The target is Peptidoglycan-associated protein, from Bacteria candidate phyla.

Target sequence: MTPPPPTPPPTVTPPPTVTPPPTTGPSPTGPQPPRVSEFTENPNLKDIHFDFDKYNIRPGDAKILDANASWLKSNAGNLVLIEGHCDERGTNEYNLALGERRAKSTMNYLVAQGVQASRITIISYGKERPLCPEHNEGCWSRNRRSHFLTKAQ

Starting minibinder: GEKTFKELYRELHEIIQRNGQVFMNAEDMREFMRLMSEFIELVDRGASEEEQAEAVKRRIRFYREVLSR

Predicted starting complex, target first:
Amino acid sequence: MTPPPPTPPPTVTPPPTVTPPPTTGPSPTGPQPPRVSEFTENPNLKDIHFDFDKYNIRPGDAKILDANASWLKSNAGNLVLIEGHCDERGTNEYNLALGERRAKSTMNYLVAQGVQASRITIISYGKERPLCPEHNEGCWSRNRRSHFLTKAQ
Amino acid sequence: GEKTFKELYRELHEIIQRNGQVFMNAEDMREFMRLMSEFIELVDRGASEEEQAEAVKRRIRFYREVLSR
């Protein structure tokens, strides 16, 4: 799978001007035309990681999820999207299912900590969104993760 | 032609990401989770791509039905 999710937009001015330019300053209107997703990165919610071919929550990662759950309970207006990810080994279908199991395990932990299930959505990218391209344990361990995005209501 | 598993799974992704689903009631959430478990079980037992694709189609149909209410 090609590289990890897009980096933050560059600070450089918008791309070449052949598109019709907006003629006004800061975006003055309300919500823009339909967006594919309103879930965004949230630095308060840290990734957790998994051992090869596993979906159980490791004790160190449980501590991270405790902190994530605390943030979500203190910020009840936020919906959370949990992405399950895998390293490259195995078929796409196997890894899609493994990613779903990882995201489900993560969701179950958060629900047990008091986050309402109705606030949680899960998806799997399987091995399709790696953070790094190298074929080694250093990279693979980073890719075996649950990742969190939020959407304010 | 007929959509492949990969195309169907990507479609499911787009529906979930666009809509997020927080408006499912408890019964809809249980059904959503049941359909997910059904898909996972098919993959675990090595079911055909056609069977896996059909499971994904059921998940897409369910999600669209919930959203139409």

Every structure and binding outcome here comes from computational prediction, and none has been measured.

## Round 1: Positions 13 and 16

Will H to F at position 13, together with I to W at position 16, let the binder engage the target more strongly? No, the prediction is much weaker binding.

In the starting design, both residues sit on the binder's first helix against target I123. H13 also touches target Y125 and hydrogen-bonds to the backbone of target S124. Phenylalanine cannot make that bond, and tryptophan may crowd the surface, but the variant has no reliable pose and either substitution could be responsible. The starting design stays as the baseline.

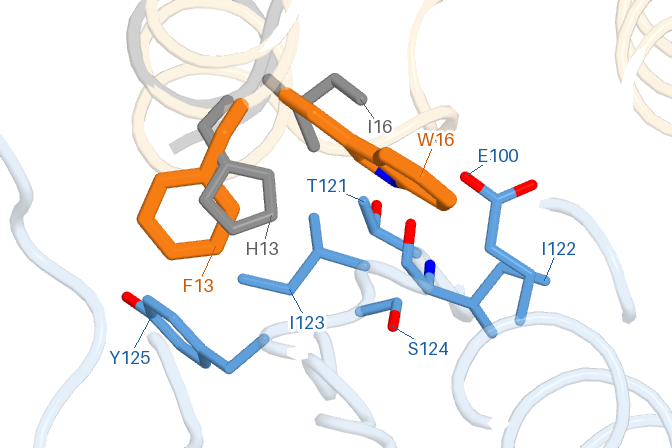
H to F at position 13 and I to W at position 16, overlaid on the earlier pose near target I123, S124 and Y125, with old side chains gray, new ones orange and target residues blue. Each close-up shows one of several predicted models, with close polar atoms joined by dashes; the text counts only contacts that most of the models share.

## Round 2: Positions 20 and 59

Relative to the baseline, would G to R at position 20 plus R to K at position 59 be expected to raise or lower binding? Lower it, most likely, and by a lot.

Binder G20 lies in a loop and only grazes target T121, while R59, on the third helix, forms a salt bridge with target E100. Lysine keeps the charge with less reach, and arginine adds bulk to the loop. Either might hurt, and the model cannot place the variant with any certainty.

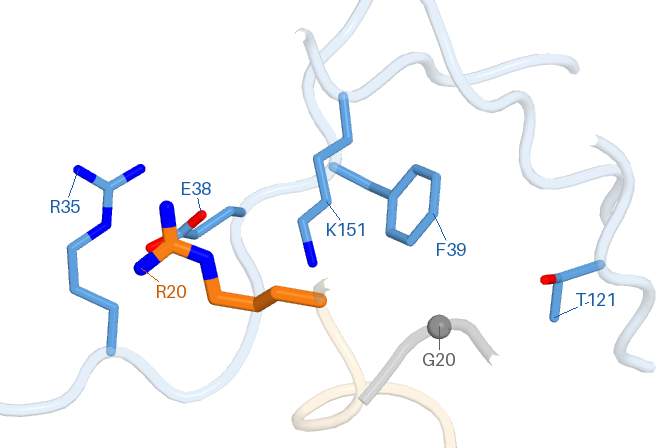
G to R at position 20, overlaid on the earlier pose near target F39, T121 and K151.

## Round 3: Position 20

What's the call on G to E at position 20: keep, cut or indifferent? Cut; predicted binding worsens.

This time the glycine beside target T121 changes alone, and again no dependable pose emerges. Since glycine offers so little contact, its value may lie in taking up no room or in letting the loop bend in ways other residues resist.

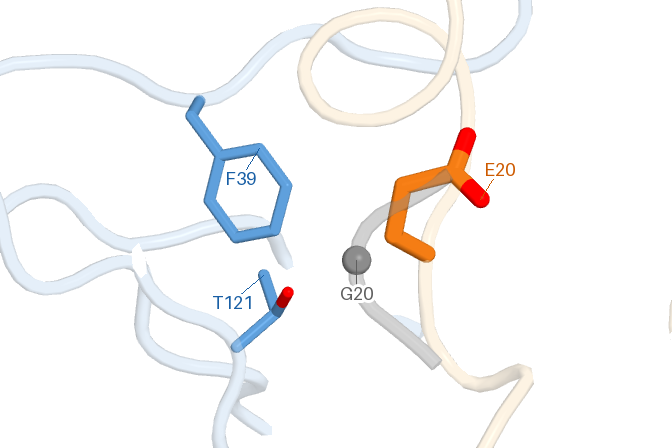
G to E at position 20, with target F39 and T121.

## Round 4: Position 39

Will F to V at position 39 strengthen the binder's hold? No, it is predicted to weaken it greatly.

Binder F39, on the second helix, rests against target A97 and E100. Valine is probably too short to fill the ring's place, and its branched shape suits helices less well. The variant finds no convincing position on the target.

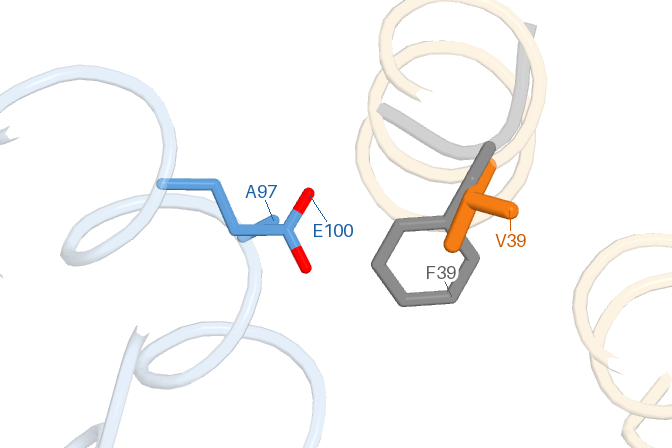
F to V at position 39, overlaid on the earlier pose beside target A97 and E100.

## Round 5: Position 40

Should we expect I to Y at position 40 to raise or lower binding? Lower it, most likely.

Binder I40 lies against target R101, whose long side chain offers a hydrocarbon stretch for nonpolar packing. A larger, rigid tyrosine may fit that space poorly, though there is no trustworthy pose to confirm it.

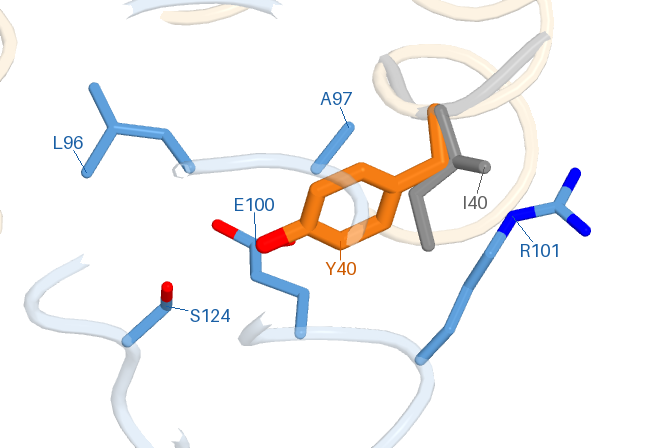
I to Y at position 40, overlaid on the earlier pose near target A97, E100 and R101.

## Round 6: Position 17

Is Q to R at position 17 one to keep, cut or shrug at? Keep; modelled binding improves, and this becomes the baseline.

On the first helix, Q17 touches target I123 and hydrogen-bonds to target Y125. Arginine retains both interactions and adds a salt bridge to target E83, a plausible source of the gain given its length and positive charge. The binder also shifts, and its M36 loses contact with target K104.

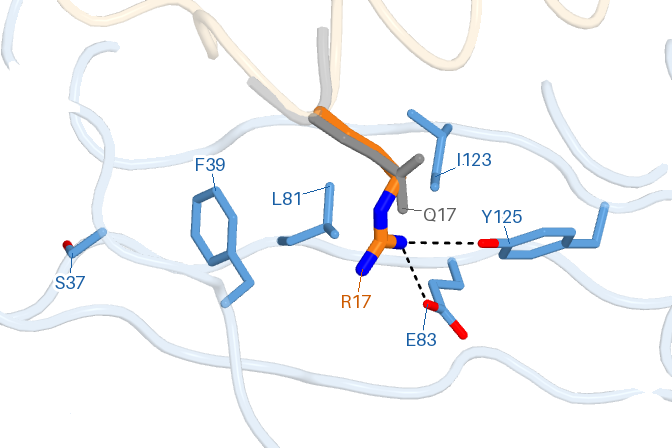
Q to R at position 17, with target E83, I123 and Y125.

## Round 7: Position 39

Will F to Y at position 39 make for tighter engagement? No, the computed binding is far weaker.

Tyrosine adds just a hydroxyl to the binder ring that meets target A97 and E100, yet the model no longer settles on a pose. Taken with the valine result, this suggests a snug, nonpolar space that needs a full ring and cannot accommodate a polar tip.

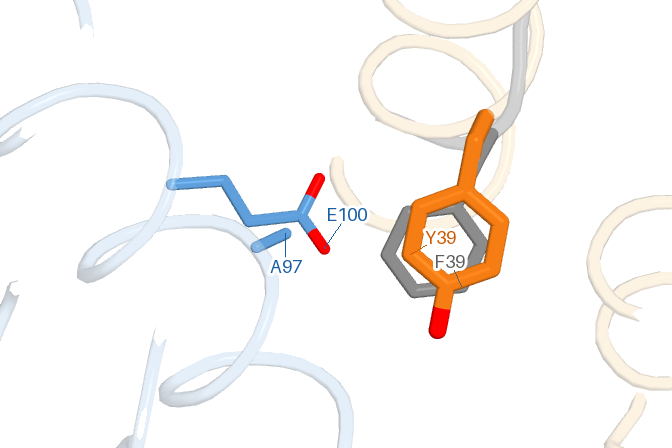
F to Y at position 39, overlaid on the earlier pose beside target A97 and E100.

## Round 8: Position 13

Would H to M at position 13 be expected to move binding up or down? Down, most likely, and sharply.

In the baseline, H13 nestles against target I123 and Y125, whereas methionine touches target S124 instead. The pose moves, separating binder R17 from target I123 and binder M33 from target K104. The compact, polar histidine ring may help align the wider interface in a way a flexible chain cannot.

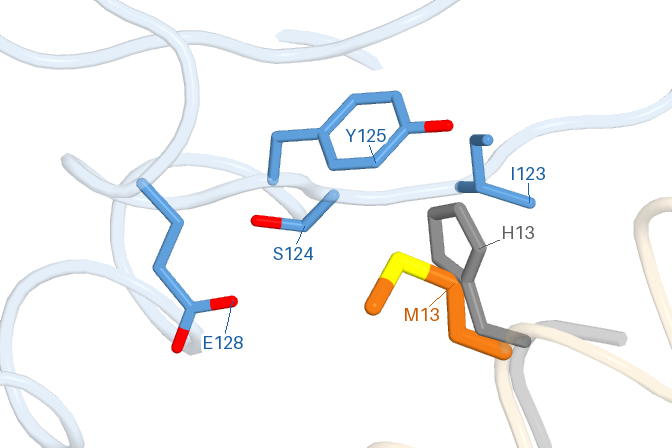
H to M at position 13, with target I123, S124 and Y125.

## Round 9: Position 36

Keep, cut or indifferent for M to H at position 36? Cut; predicted binding falls steeply.

Binder M36 reaches from the second helix to target E100, on a helix, and I122, on a strand. Histidine is shorter, stiffer and more polar, so it probably spans that gap badly. Where the variant would sit is unresolved.

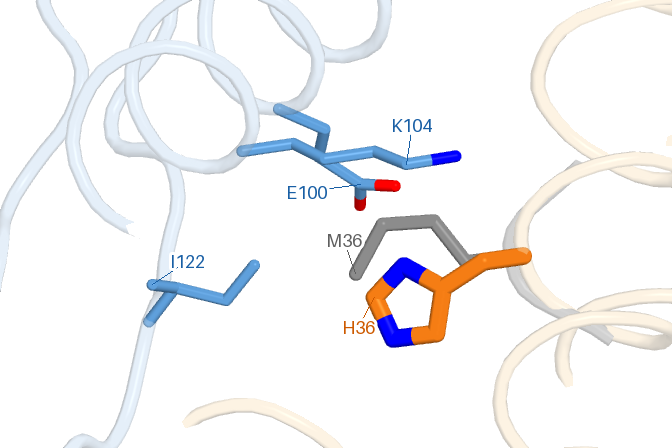
M to H at position 36, overlaid on the earlier pose near target E100, K104 and I122.

## Round 10: Positions 9 and 40

Will Y to Q at position 9, with I to A at position 40, help the binder grip more strongly? No, much less strongly, according to the prediction.

Binder Y9 leans on target L96 and E100 and hydrogen-bonds to the latter, while binder I40 now covers target A97 and R101. Both substitutions remove nonpolar surface facing the same target helix, which may explain why no clear pose survives. Their separate effects are unknown.

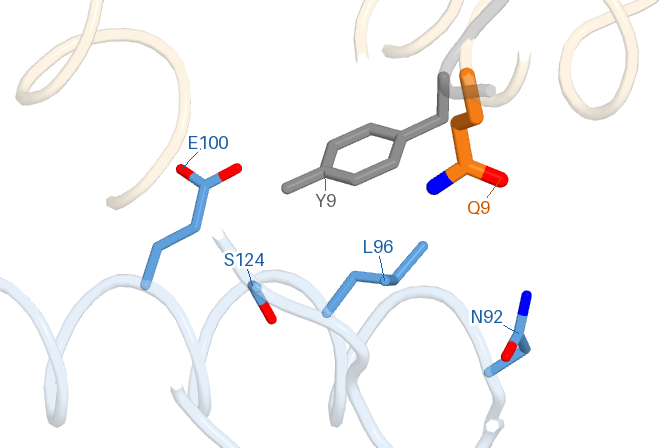
Y to Q at position 9, overlaid on the earlier pose near target L96 and E100.

## Round 11: Position 22

Against the baseline, is V to A at position 22 expected to raise or lower binding? Raise it, most likely, and by a large margin. The substitution joins R17 in the new baseline.

This loop residue touches target L79 both before and after, and the contacts change elsewhere. Binder R17 trades target I123 for L81, binder M33 trades target K104 for I122, and binder M36 regains target K104. Binder Q21 gives up a hydrogen bond to the backbone of target I120. A smaller side chain may let the loop settle so that both helices fit better.

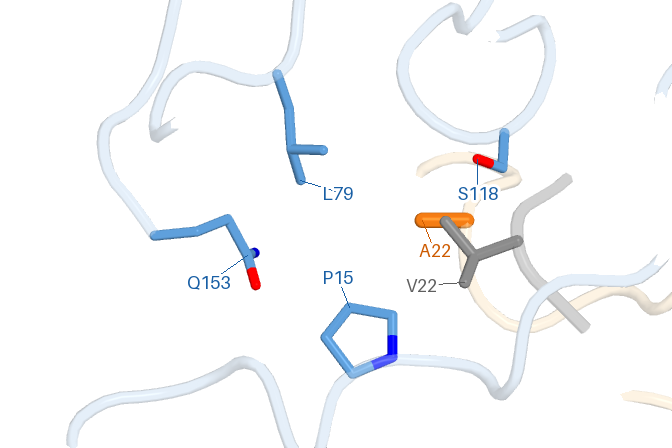
V to A at position 22, with target L79 and S118.

## Round 12: Positions 15 and 29

What's the verdict on I to L at position 15 plus M to R at position 29? Keep; computed binding improves, and both enter the baseline.

Neither residue at binder position 15 makes lasting contact with the target. M29, on the second helix, makes none either, but the longer arginine reaches target S118. That contact could explain the gain, although leucine also favors helices, and the pair is never tested separately.

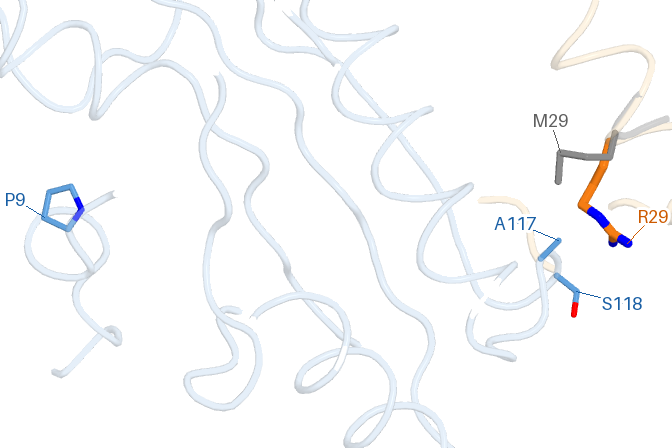
M to R at position 29, with target A117 and S118.

## Round 13: Positions 20 and 57

Will G to I at position 20 and K to R at position 57 let the binder hold on more strongly? No, far less strongly in the model.

Binder position 57 has no persistent target contact either way, and I20 merely brushes target T121, as glycine does. Nearby, binder R17, Q21 and A22 lose, respectively, packing with target L81, a backbone hydrogen bond to target T121 and packing with target L79. Binder I40 does gain target E100. The losses suggest a disturbed loop, consistent with the other glycine replacements, though a role for R57 cannot be excluded.

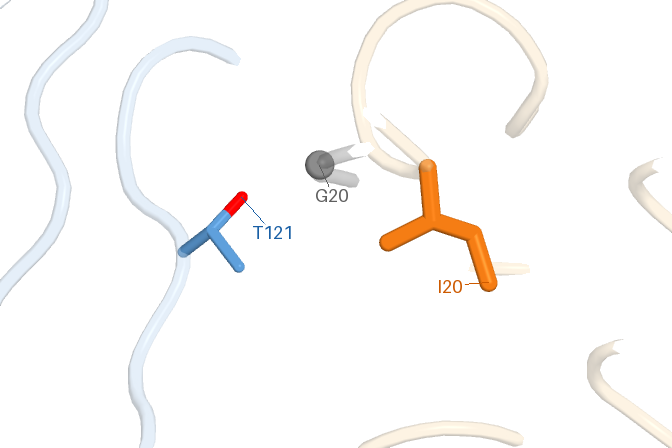
G to I at position 20, with target T121.

## Round 14: Position 33

Would M to L at position 33 raise or lower predicted binding? Neither; it would likely stay about the same, so the baseline keeps methionine.

From the second helix, M33 touches target K104, M107 and I122. Leucine retains only the M107 contact, which suggests that a hydrophobic side chain reaching that residue is enough.

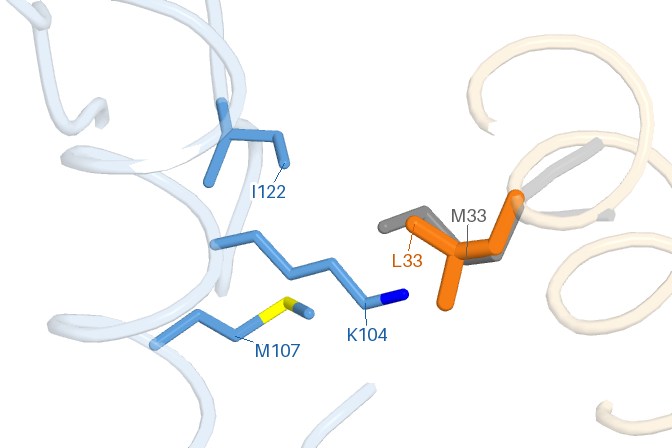
M to L at position 33, with target K104, M107 and I122.

## Round 15: Position 36

Is M to N at position 36 a keep, a cut or a draw? A cut; modelled binding becomes much worse.

Asparagine makes a hydrogen bond to target E100 but gives up methionine's packing against target E100, K104 and I122. As with histidine, a shorter polar residue seems a poor replacement for a long nonpolar one, even when it finds a bonding partner.

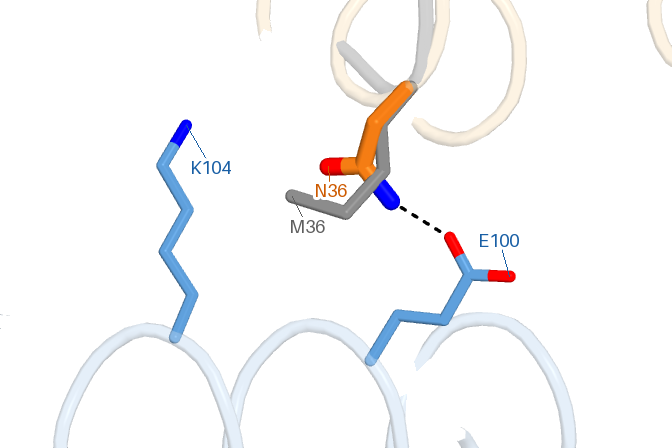
M to N at position 36, with the old binder overlaid on the new pose beside target E100 and K104.

## Round 16: Positions 9 and 21

Will Y to M at position 9, with Q to T at position 21, strengthen engagement? No, the binder is predicted to engage about as strongly, and the baseline stands.

Binder M9 keeps target L96 but loses tyrosine's packing and hydrogen bond with target E100. In the loop, T21 preserves the backbone hydrogen bond to target T121 and replaces glutamine's packing with hydrogen bonds to T121 and the backbone of target I120. A gain may offset a loss, or both substitutions may be nearly neutral.

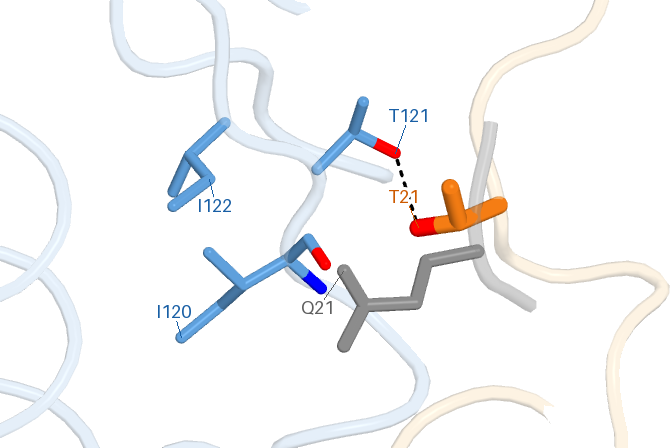
Q to T at position 21, with target I120, T121 and I122.

## Round 17: Position 33

Should M to W at position 33 be expected to raise or lower binding? Neither; it would likely change little, and methionine stays.

Tryptophan meets the same target residues, K104, M107 and I122. Alongside leucine, it suggests a site that accepts hydrophobic side chains of quite different sizes without rewarding extra bulk.

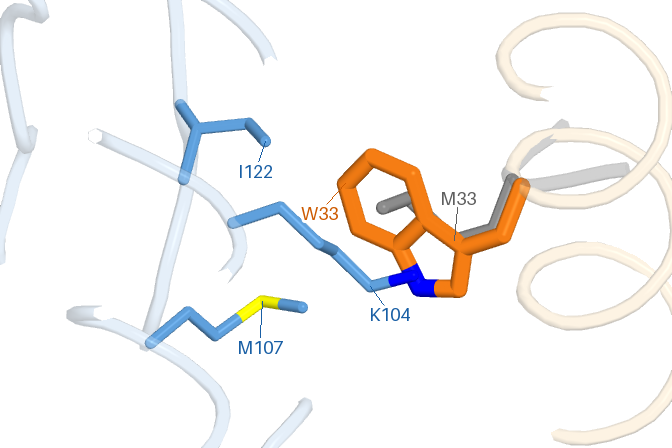
M to W at position 33, with target K104, M107 and I122.

## Round 18: Position 5

What's the call on F to Y at position 5? Cut; predicted binding worsens greatly.

Both rings sit on the binder's first helix against target E93 and L96, so the contacts do not explain the drop. One possibility is that the added hydroxyl is shielded from water without gaining a hydrogen-bond partner.

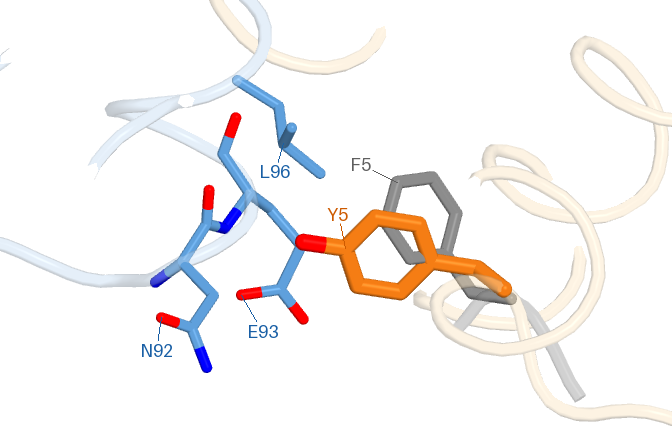
F to Y at position 5, with target N92, E93 and L96.

## Round 19: Position 44

Will D to L at position 44 let the binder engage more strongly? No, about as strongly by the prediction, so the baseline is unchanged.

On the second helix, D44 forms a salt bridge with target R101, while leucine lies against target Y94 and R101. Binder I40 and V43 pick up target E100 and E93, respectively, and binder M36 loses target K104. The new packing appears roughly to repay what is lost.

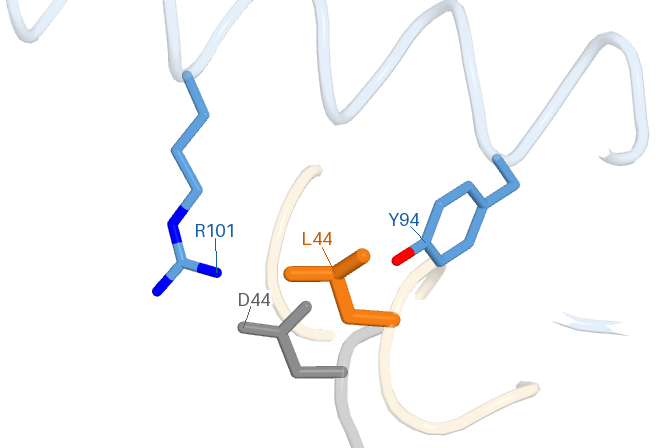
D to L at position 44, with target Y94 and R101.

## What the target wants

The best design overall comes from round 12 and is predicted to bind far better than the start. It carries I to L at position 15, Q to R at position 17, V to A at position 22 and M to R at position 29.

Final sequence: GEKTFKELYRELHELIRRNGQAFMNAEDRREFMRLMSEFIELVDRGASEEEQAEAVKRRIRFYREVLSR

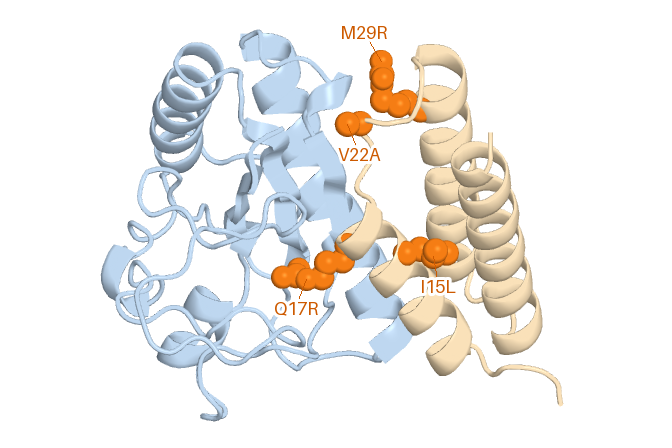
The whole final complex, with the target pale blue, the binder pale orange and side chains that differ from the start as orange spheres.

Along the target helix that runs through E93 to K104, the predictions favor closely fitted nonpolar side chains on the binder: phenylalanine at positions 5 and 39, methionine at 36 and isoleucine at 40. Facing the target's strands, they favor histidine at 13 against target I123 and Y125, and arginine at 17 to pair with target E83. The binder's loop does best with glycine at 20 and alanine at 22, and leucine at 15 and arginine at 29 help as a pair.

There is more freedom at binder position 33, which accepts methionine, leucine or tryptophan, and at 44, where a salt bridge and nonpolar packing fare similarly. Methionine at 9 with threonine at 21 is also tolerated. The predictions argue against adding bulk at 20 or 22, putting hydroxyls on the rings at 5 and 39, shrinking 39, or replacing the packing at 36 with a polar side chain.